# Tuning a minibinder against a Microcystis PIN domain

The target is a PIN domain-containing protein from Microcystis.

Target sequence: MNREPIVIDTNVFISFALSSTTTPALAVEYAINNFIILQSPATIGELVTKLLLPKFERYITLEQRRQLLVRILEISLLIRPTDHTEICRDRDDNKFLNLATSGEARYLITGDNDLLILQRYGKTEIVTPREFLKIVRR

Starting binder: MSPREEALMILLEGFVGEDLIYVAFNGDEEDLKEIVRAYKKLDKDDEEAKKEFEEKVKEIAEKYQ

This is the structural model for those sequences.
């Protein structure tokens, strides 16, 4: 069976990097094994930029950051969202929605309330890590 | 460390750009080696050299688009 595409918010990946036993980490592990995780240059750019923030220096060593990027490269399908609308040039906080639409993602896993309030974007269901696990573990 | 892993480290040193990300993920070994070699020779305090490096990465990335 073909695995469905999924998008995972940057902060969920960072939570996964910080601990292997949290709800975000369990959701990422499930997605690694059961879904095709999508990335774009914009979402990877955000991840790297956040990993460079000084507040993570104490918690995520350079080696751990390198290992995270290698792991993401190995488990992810990088696409360039080729938005069929020429007006979609705004790459603000909507990079995950653009990726999900372009890749026809089944889920977008996020803790961001600004995304969660949408509940759904096109065919993509927007869920927390906890909601995702509740849905897929049935 | 493989050339691809070295390219990822360039990102973590603060050279974050969509072209470099695309090449780091999708580039062939020879292109990755070329980027890594150019980066190792880069004077990071020279803004013109950094722009030239970014233009080189852009040219390489265009092969994969």
């Amino acid at each position: 069976m073909n695995r469905e595409p999924i998008v995972i918010d940057t902060n969920v990946f960072i939570s996964f990097a910080l601990s292997s036993t949290t709800t975000p980490a369990l959701a990422v592990e499930y997605a690694i094994n059961n879904f095709i995780i999508l990335q774009s240059p914009a979402t990877i750019g955000e991840l790297v930029t956040k990993l460079l923030l000084p507040k993570f220096e104490r918690y995520i060593t350079l080696e751990q950051r390198r290992q995270l990027l290698v792991r993401i490269l190995e488990i992810s399908l990088l696409i360039r969202p080729t938005d069929h609308t020429e007006i979609c040039r705004d790459r603000d906080d909507n990079k995950f929605l653009n990726l999900a639409t372009s890749g026809e993602a089944r889920y977008l896993i996020t803790g961001d309330n600004d995304l969660l309030i949408l509940q759904r974007y096109g065919k993509t269901e927007i869920v927390t890590p906890r909601e995702f696990l509740k849905i897929v573990r049935r | 460390m493989s050339p691809r892993e070295e390219a990822l480290m360039i990102l973590l040193e603060g050279f974050v750009g969509e072209d470099l990300i695309y090449v780091a993920f999708n580039g062939d070994e020879e292109d990755l080696k070329e980027i890594v070699r150019a980066y190792k020779k880069l004077d990071k305090d020279d803004e013109e050299a950094k722009k030239e490096f970014e233009e080189k990465v852009k040219e390489i990335a265009e092969k994969y688009q």

Every structure and binding effect here is computed by a prediction model, not measured.

## Round 1

The binder takes methionine in place of Leu8, serine for Met9, alanine for Val16 and aspartate for Gln65. Predicted affinity falls sharply. Met8 keeps the target's Leu73 but loses Leu69 and Val70, Ser9 lets go of its Leu62 and Arg66, and Ala16 only grazes its Val48. Aspartate gains a salt bridge to target Arg80, but the lost packing probably outweighs it. The starting binder remains the parent sequence.

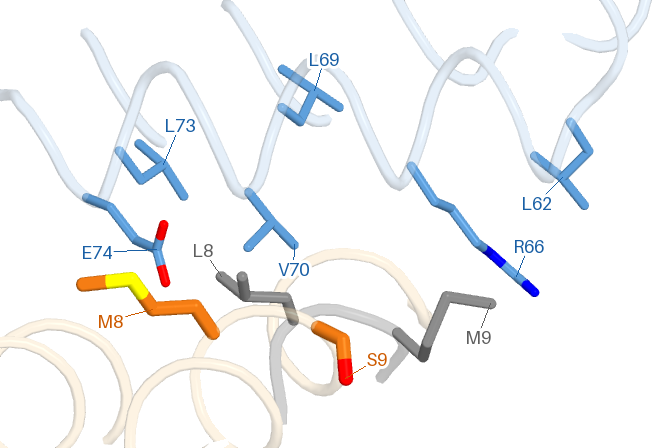
Met8 and Ser9 near target Leu62, Arg66, Leu69, Val70 and Leu73, with old side chains gray, new ones orange and target residues blue. The close-ups each come from a single predicted structure, whose polar contacts are dashed; the text goes by what most predictions agree on, which may be fewer bonds.

## Round 2

With methionine in place of Leu8 and isoleucine in place of Phe25, the design ranks far lower. Phe25, on the binder's second helix, normally spans the target's Ile44, Leu73 and Leu78. A smaller, branched side chain may not cover that hydrophobic patch, but the model cannot place this variant reliably, leaving the cause open.

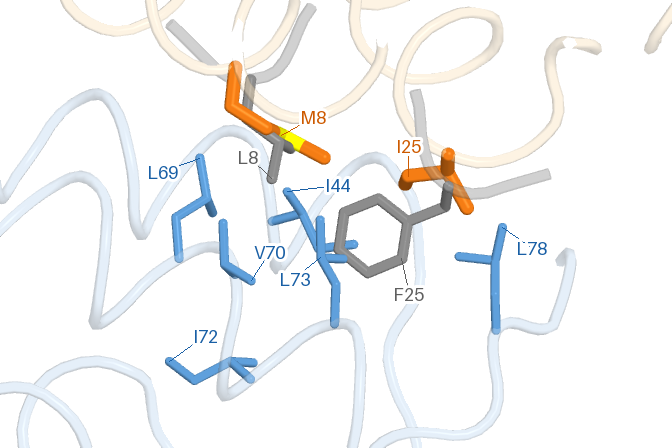
Ile25 and Met8 with target Ile44, Leu69, Val70, Leu73 and Leu78.

## Round 3

Leucine in place of Arg4 and aspartate in place of Glu5, both in the first helix, are predicted to destabilize the complex greatly. Asp5 preserves the salt bridge to target Arg66, while Leu4 scarcely reaches target Leu73, where arginine rested. Binder Leu11 also leaves target Val48. Side-chain length may matter here, though neither mutation is tested alone.

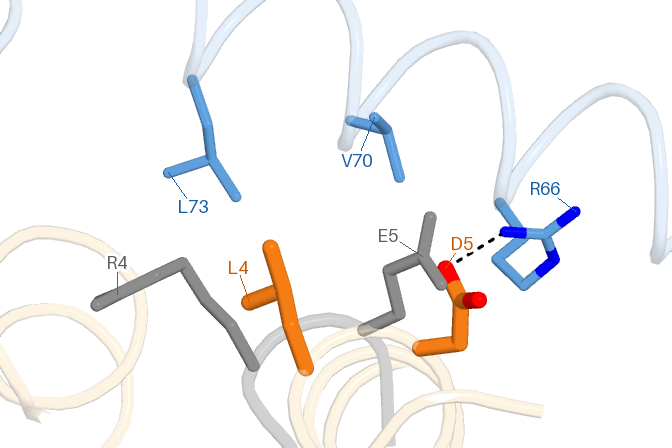
Asp5 and Leu4 beside target Arg66, Val70 and Leu73.

## Round 4

Arginine in place of Ile21 and tyrosine in place of Asn26 make the design much less likely to bind, by the model. No dependable binding geometry emerges. In the parent sequence, Ile21 sits against the target's Pro41 and Ile44, a nonpolar spot that plausibly suits a compact hydrocarbon better than a long, charged side chain.

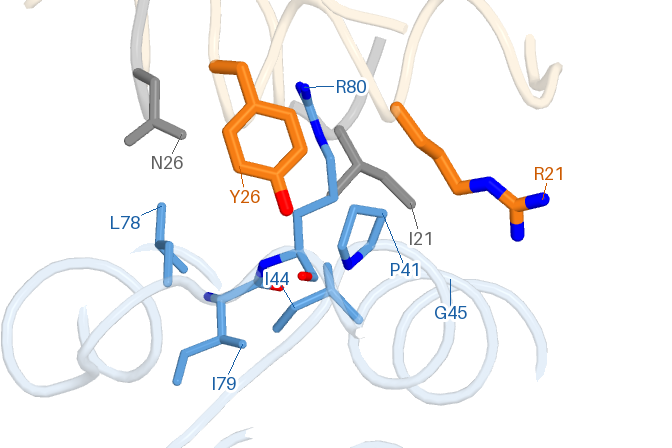
Arg21 and Tyr26 with target Pro41, Ile44, Leu78 and Arg80.

## Round 5

The binder gets leucine in place of Gly14 and aspartate in place of Glu18, and predicted affinity drops steeply. Asp18 still meets target Pro41, while position 14 loses its faint touch on target Leu52 and Leu11 slips off target Val48. These small shifts hardly explain the drop; the loop may need glycine's backbone freedom.

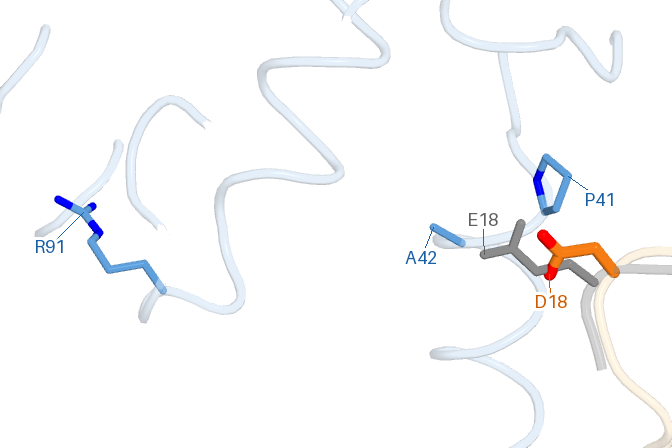
Asp18 near target Pro41, Ala42 and Arg91.

## Round 6

Isoleucine goes in place of Leu8, tyrosine replaces Gly14, valine replaces Ile21 and tryptophan replaces Gln65. The variant ranks far below the parent sequence, and its placement is uncertain. Leu8 and Ile21 both nestle into hydrophobic target surface, where even similar side chains may fit poorly, but the bulky loop mutations could also be responsible.

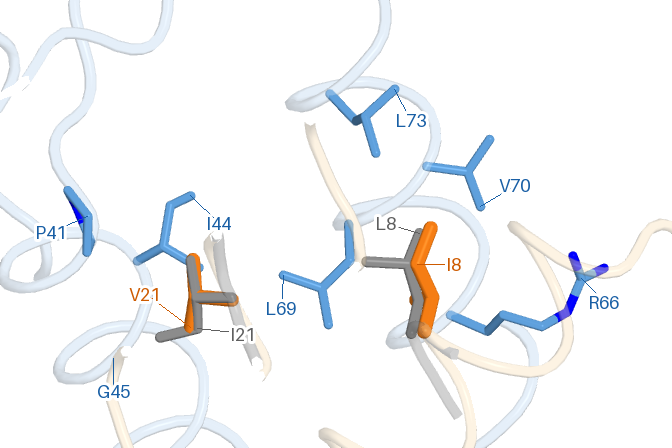
Ile8 and Val21 with target Pro41, Ile44, Leu69, Val70 and Leu73.

## Round 7

Leucine in place of Glu5, with glutamate in place of Gln65, is predicted to destabilize the complex severely. The salt bridge to target Arg66 disappears and the binder shifts. Its Ala7 now meets the target's Val70 and Leu73, while Leu8 loses the target's Leu69 and Val70. The charge pair may help hold the first helix in position.

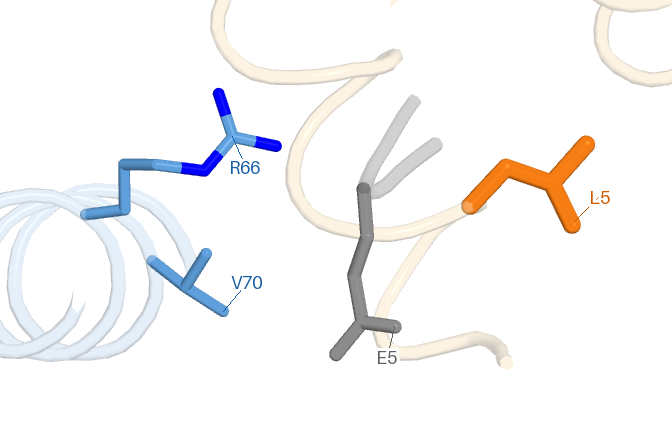
Leu5 beside target Arg66 and Val70.

## Round 8

With glutamate in place of Tyr22 and serine in place of Asp45, predicted affinity rises. Tyrosine lay against target Leu78; glutamate instead forms a salt bridge with the positively charged target Arg80. That pairing is the likelier cause, since binder position 45 makes no lasting contact before or after. Leu11 leaves target Val48 here too, so that contact seems dispensable. Both mutations enter the parent sequence.

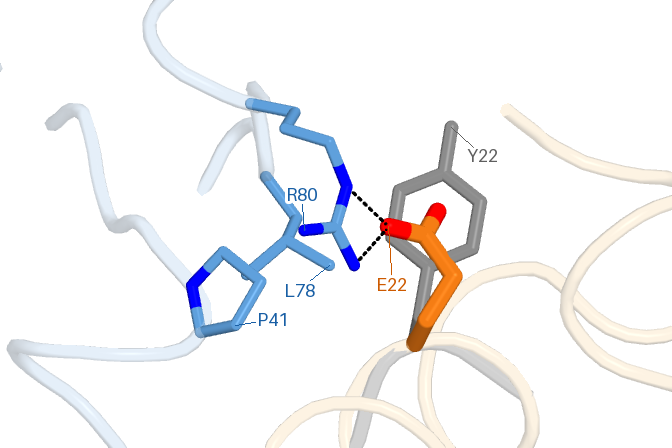
Glu22 with target Pro41, Leu78 and Arg80.

## Round 9

Phenylalanine in place of Ile21 and glutamate in place of Gln65 leave the design far less likely to bind, by the model, which finds no convincing arrangement. The ring may crowd the target's Pro41 and Ile44. Gln65, which now leans on target Arg80, is lost as well, so the effects cannot be separated.

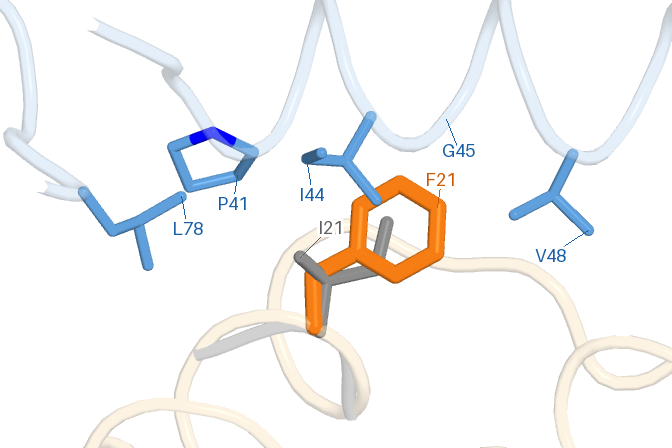
Phe21, overlaid on the earlier design's pose, near target Pro41, Ile44 and Val48.

## Round 10

The mutations are leucine in place of Asn26, alanine for both Glu54 and Val57, and histidine for Gln65. Together they are predicted to stabilize the complex. Leu26 settles onto target Leu78, a hydrophobic partner that polar asparagine only brushed. His65 keeps the packing against target Arg80 and adds a hydrogen bond, and Glu22 gains target Pro41. The alanines, in the fourth helix, hold no target contact. No mutation can take sole credit, and all join the parent sequence.

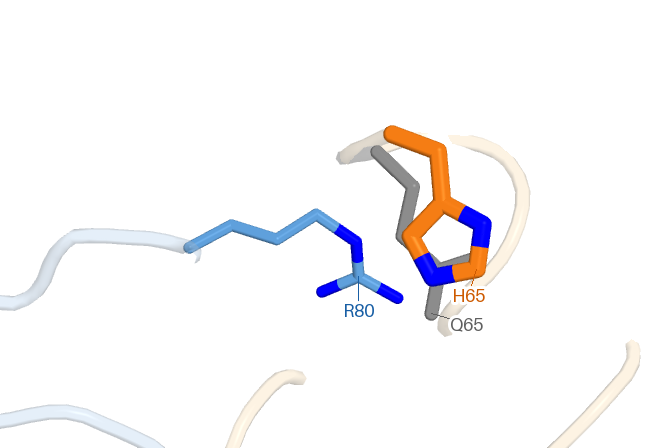
His65 beside target Arg80.

## Round 11

Given methionine in place of Leu8 and serine in place of Glu22, the binder ranks much lower. This time Met8 retains the target's Leu69, Val70 and Leu73. Ser22 offers target Arg80 a hydrogen bond instead of a salt bridge, while Phe25 loses target Leu78 and His65 stops packing against that arginine. The missing charge is a plausible cause, though methionine may contribute.

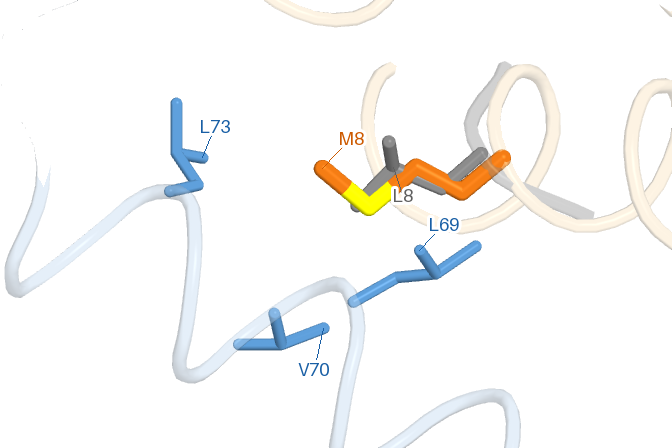
Met8 against target Leu69, Val70 and Leu73.

## Round 12

Tyrosine in place of Met1, leucine for Glu5, methionine for Leu8 and alanine for Gly14 send predicted affinity far down. The modelled complex is too uncertain to read. Leucine cannot form Glu5's salt bridge with target Arg66, one possible reason among several.

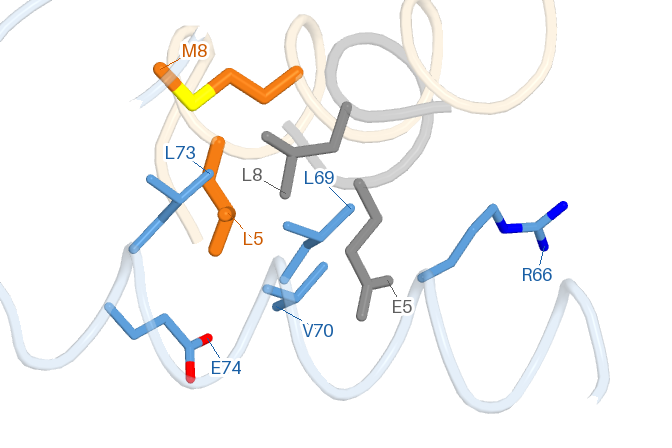
Met8 and Leu5 with target Arg66, Leu69, Val70 and Leu73.

## Round 13

Aspartate in place of Glu13 and alanine in place of Gly27 leave the ranking about level. Neither position, in the first helix or a loop, engages the target steadily before or after, which probably explains the tolerance. The parent sequence stays.

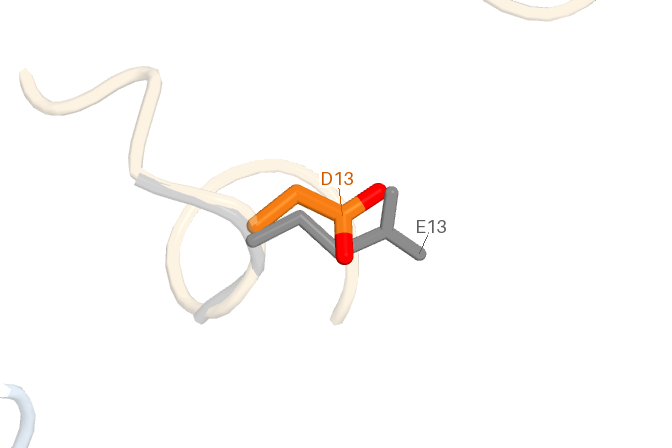
Asp13, with no target residue near enough to draw.

## Round 14

Aspartate comes in place of Glu5, glutamine replaces Leu11, phenylalanine replaces Leu12 and lysine replaces Glu22. The model rates binding much less likely and gives no trustworthy pose. Leu12 normally fits among the target's Leu62, Arg65, Arg66 and Leu69, where a ring may be too bulky. Lys22 would also bring a positive charge toward target Arg80.

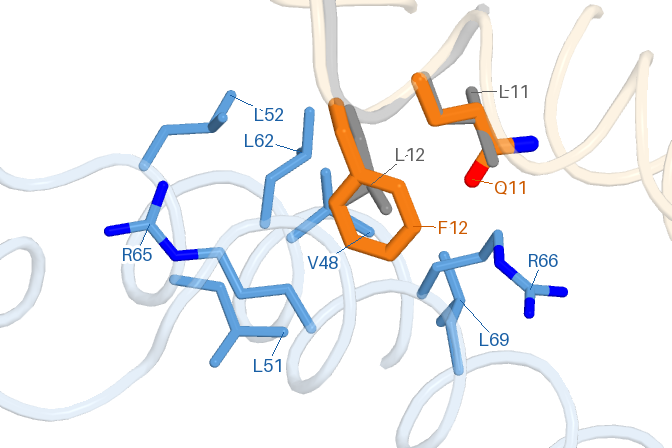
Phe12 and Gln11, overlaid on the earlier design's pose, near target Val48, Leu62, Arg65, Arg66 and Leu69.

## Round 15

With lysine in place of Arg4, alanine for Met9, leucine for Ile21 and tyrosine for Phe25, predicted affinity plunges. The binder's position is unresolved. Alanine is probably too short to reach the target's Leu62 and Arg66, and tyrosine brings a hydroxyl to a hydrophobic patch, but any of these mutations could matter.

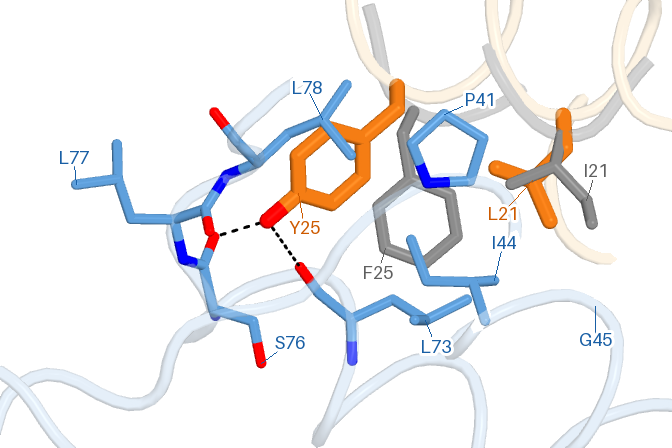
Tyr25 and Leu21 with target Pro41, Ile44, Leu73 and Leu78.

## Round 16

Glutamine in place of Glu6 and alanine in place of Gly27 leave predicted affinity essentially unchanged. Both sit outside the interface. A backbone hydrogen bond appears between binder Tyr64 and target Arg80 without evident benefit, and the parent sequence is kept.

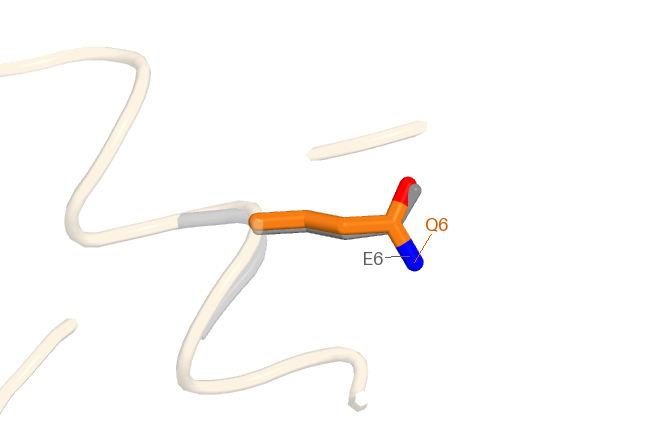
Gln6, with no target residue close enough to show.

## What this target wants

The best design combines the mutations of rounds 8 and 10. It ranks far above the start, with a confidently predicted interface.

Final binder: MSPREEALMILLEGFVGEDLIEVAFLGDEEDLKEIVRAYKKLDKSDEEAKKEFAEKAKEIAEKYH

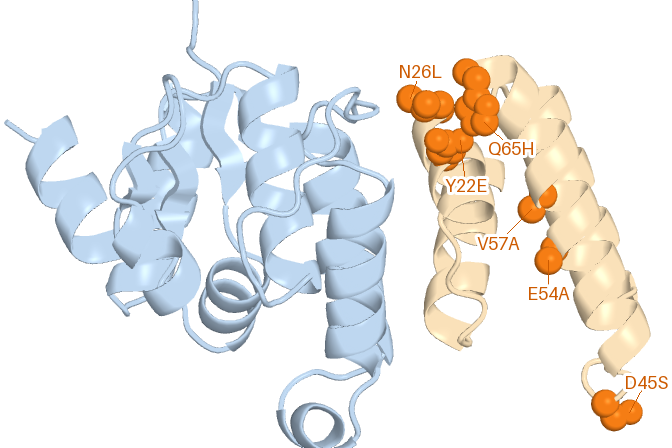
The final complex, target pale blue and binder pale orange, with side chains that differ from the start as orange spheres.

The predictions favor close hydrophobic packing. On the binder's first helix, Leu8, Met9 and Leu12 cover the target surface from Leu62 to Leu73, helped by Arg4's long side chain. Val16 and Glu18 rest on the target's Val48 and Pro41, respectively. On the second helix, Ile21, Phe25 and Leu26 cover the target's Pro41, Ile44, Leu73 and Leu78.

The model also favors polar partners for the target's arginines: binder Glu5 for Arg66, and binder Glu22 with the hydrogen-bonding His65 for Arg80.

Avoid removing those acidic charges, reshaping the hydrophobic core of the interface or replacing the loop's Gly14. Such changes appear only in variants ranked far lower, although always alongside other mutations. Binder positions 6, 13 and 27 appear to tolerate modest changes.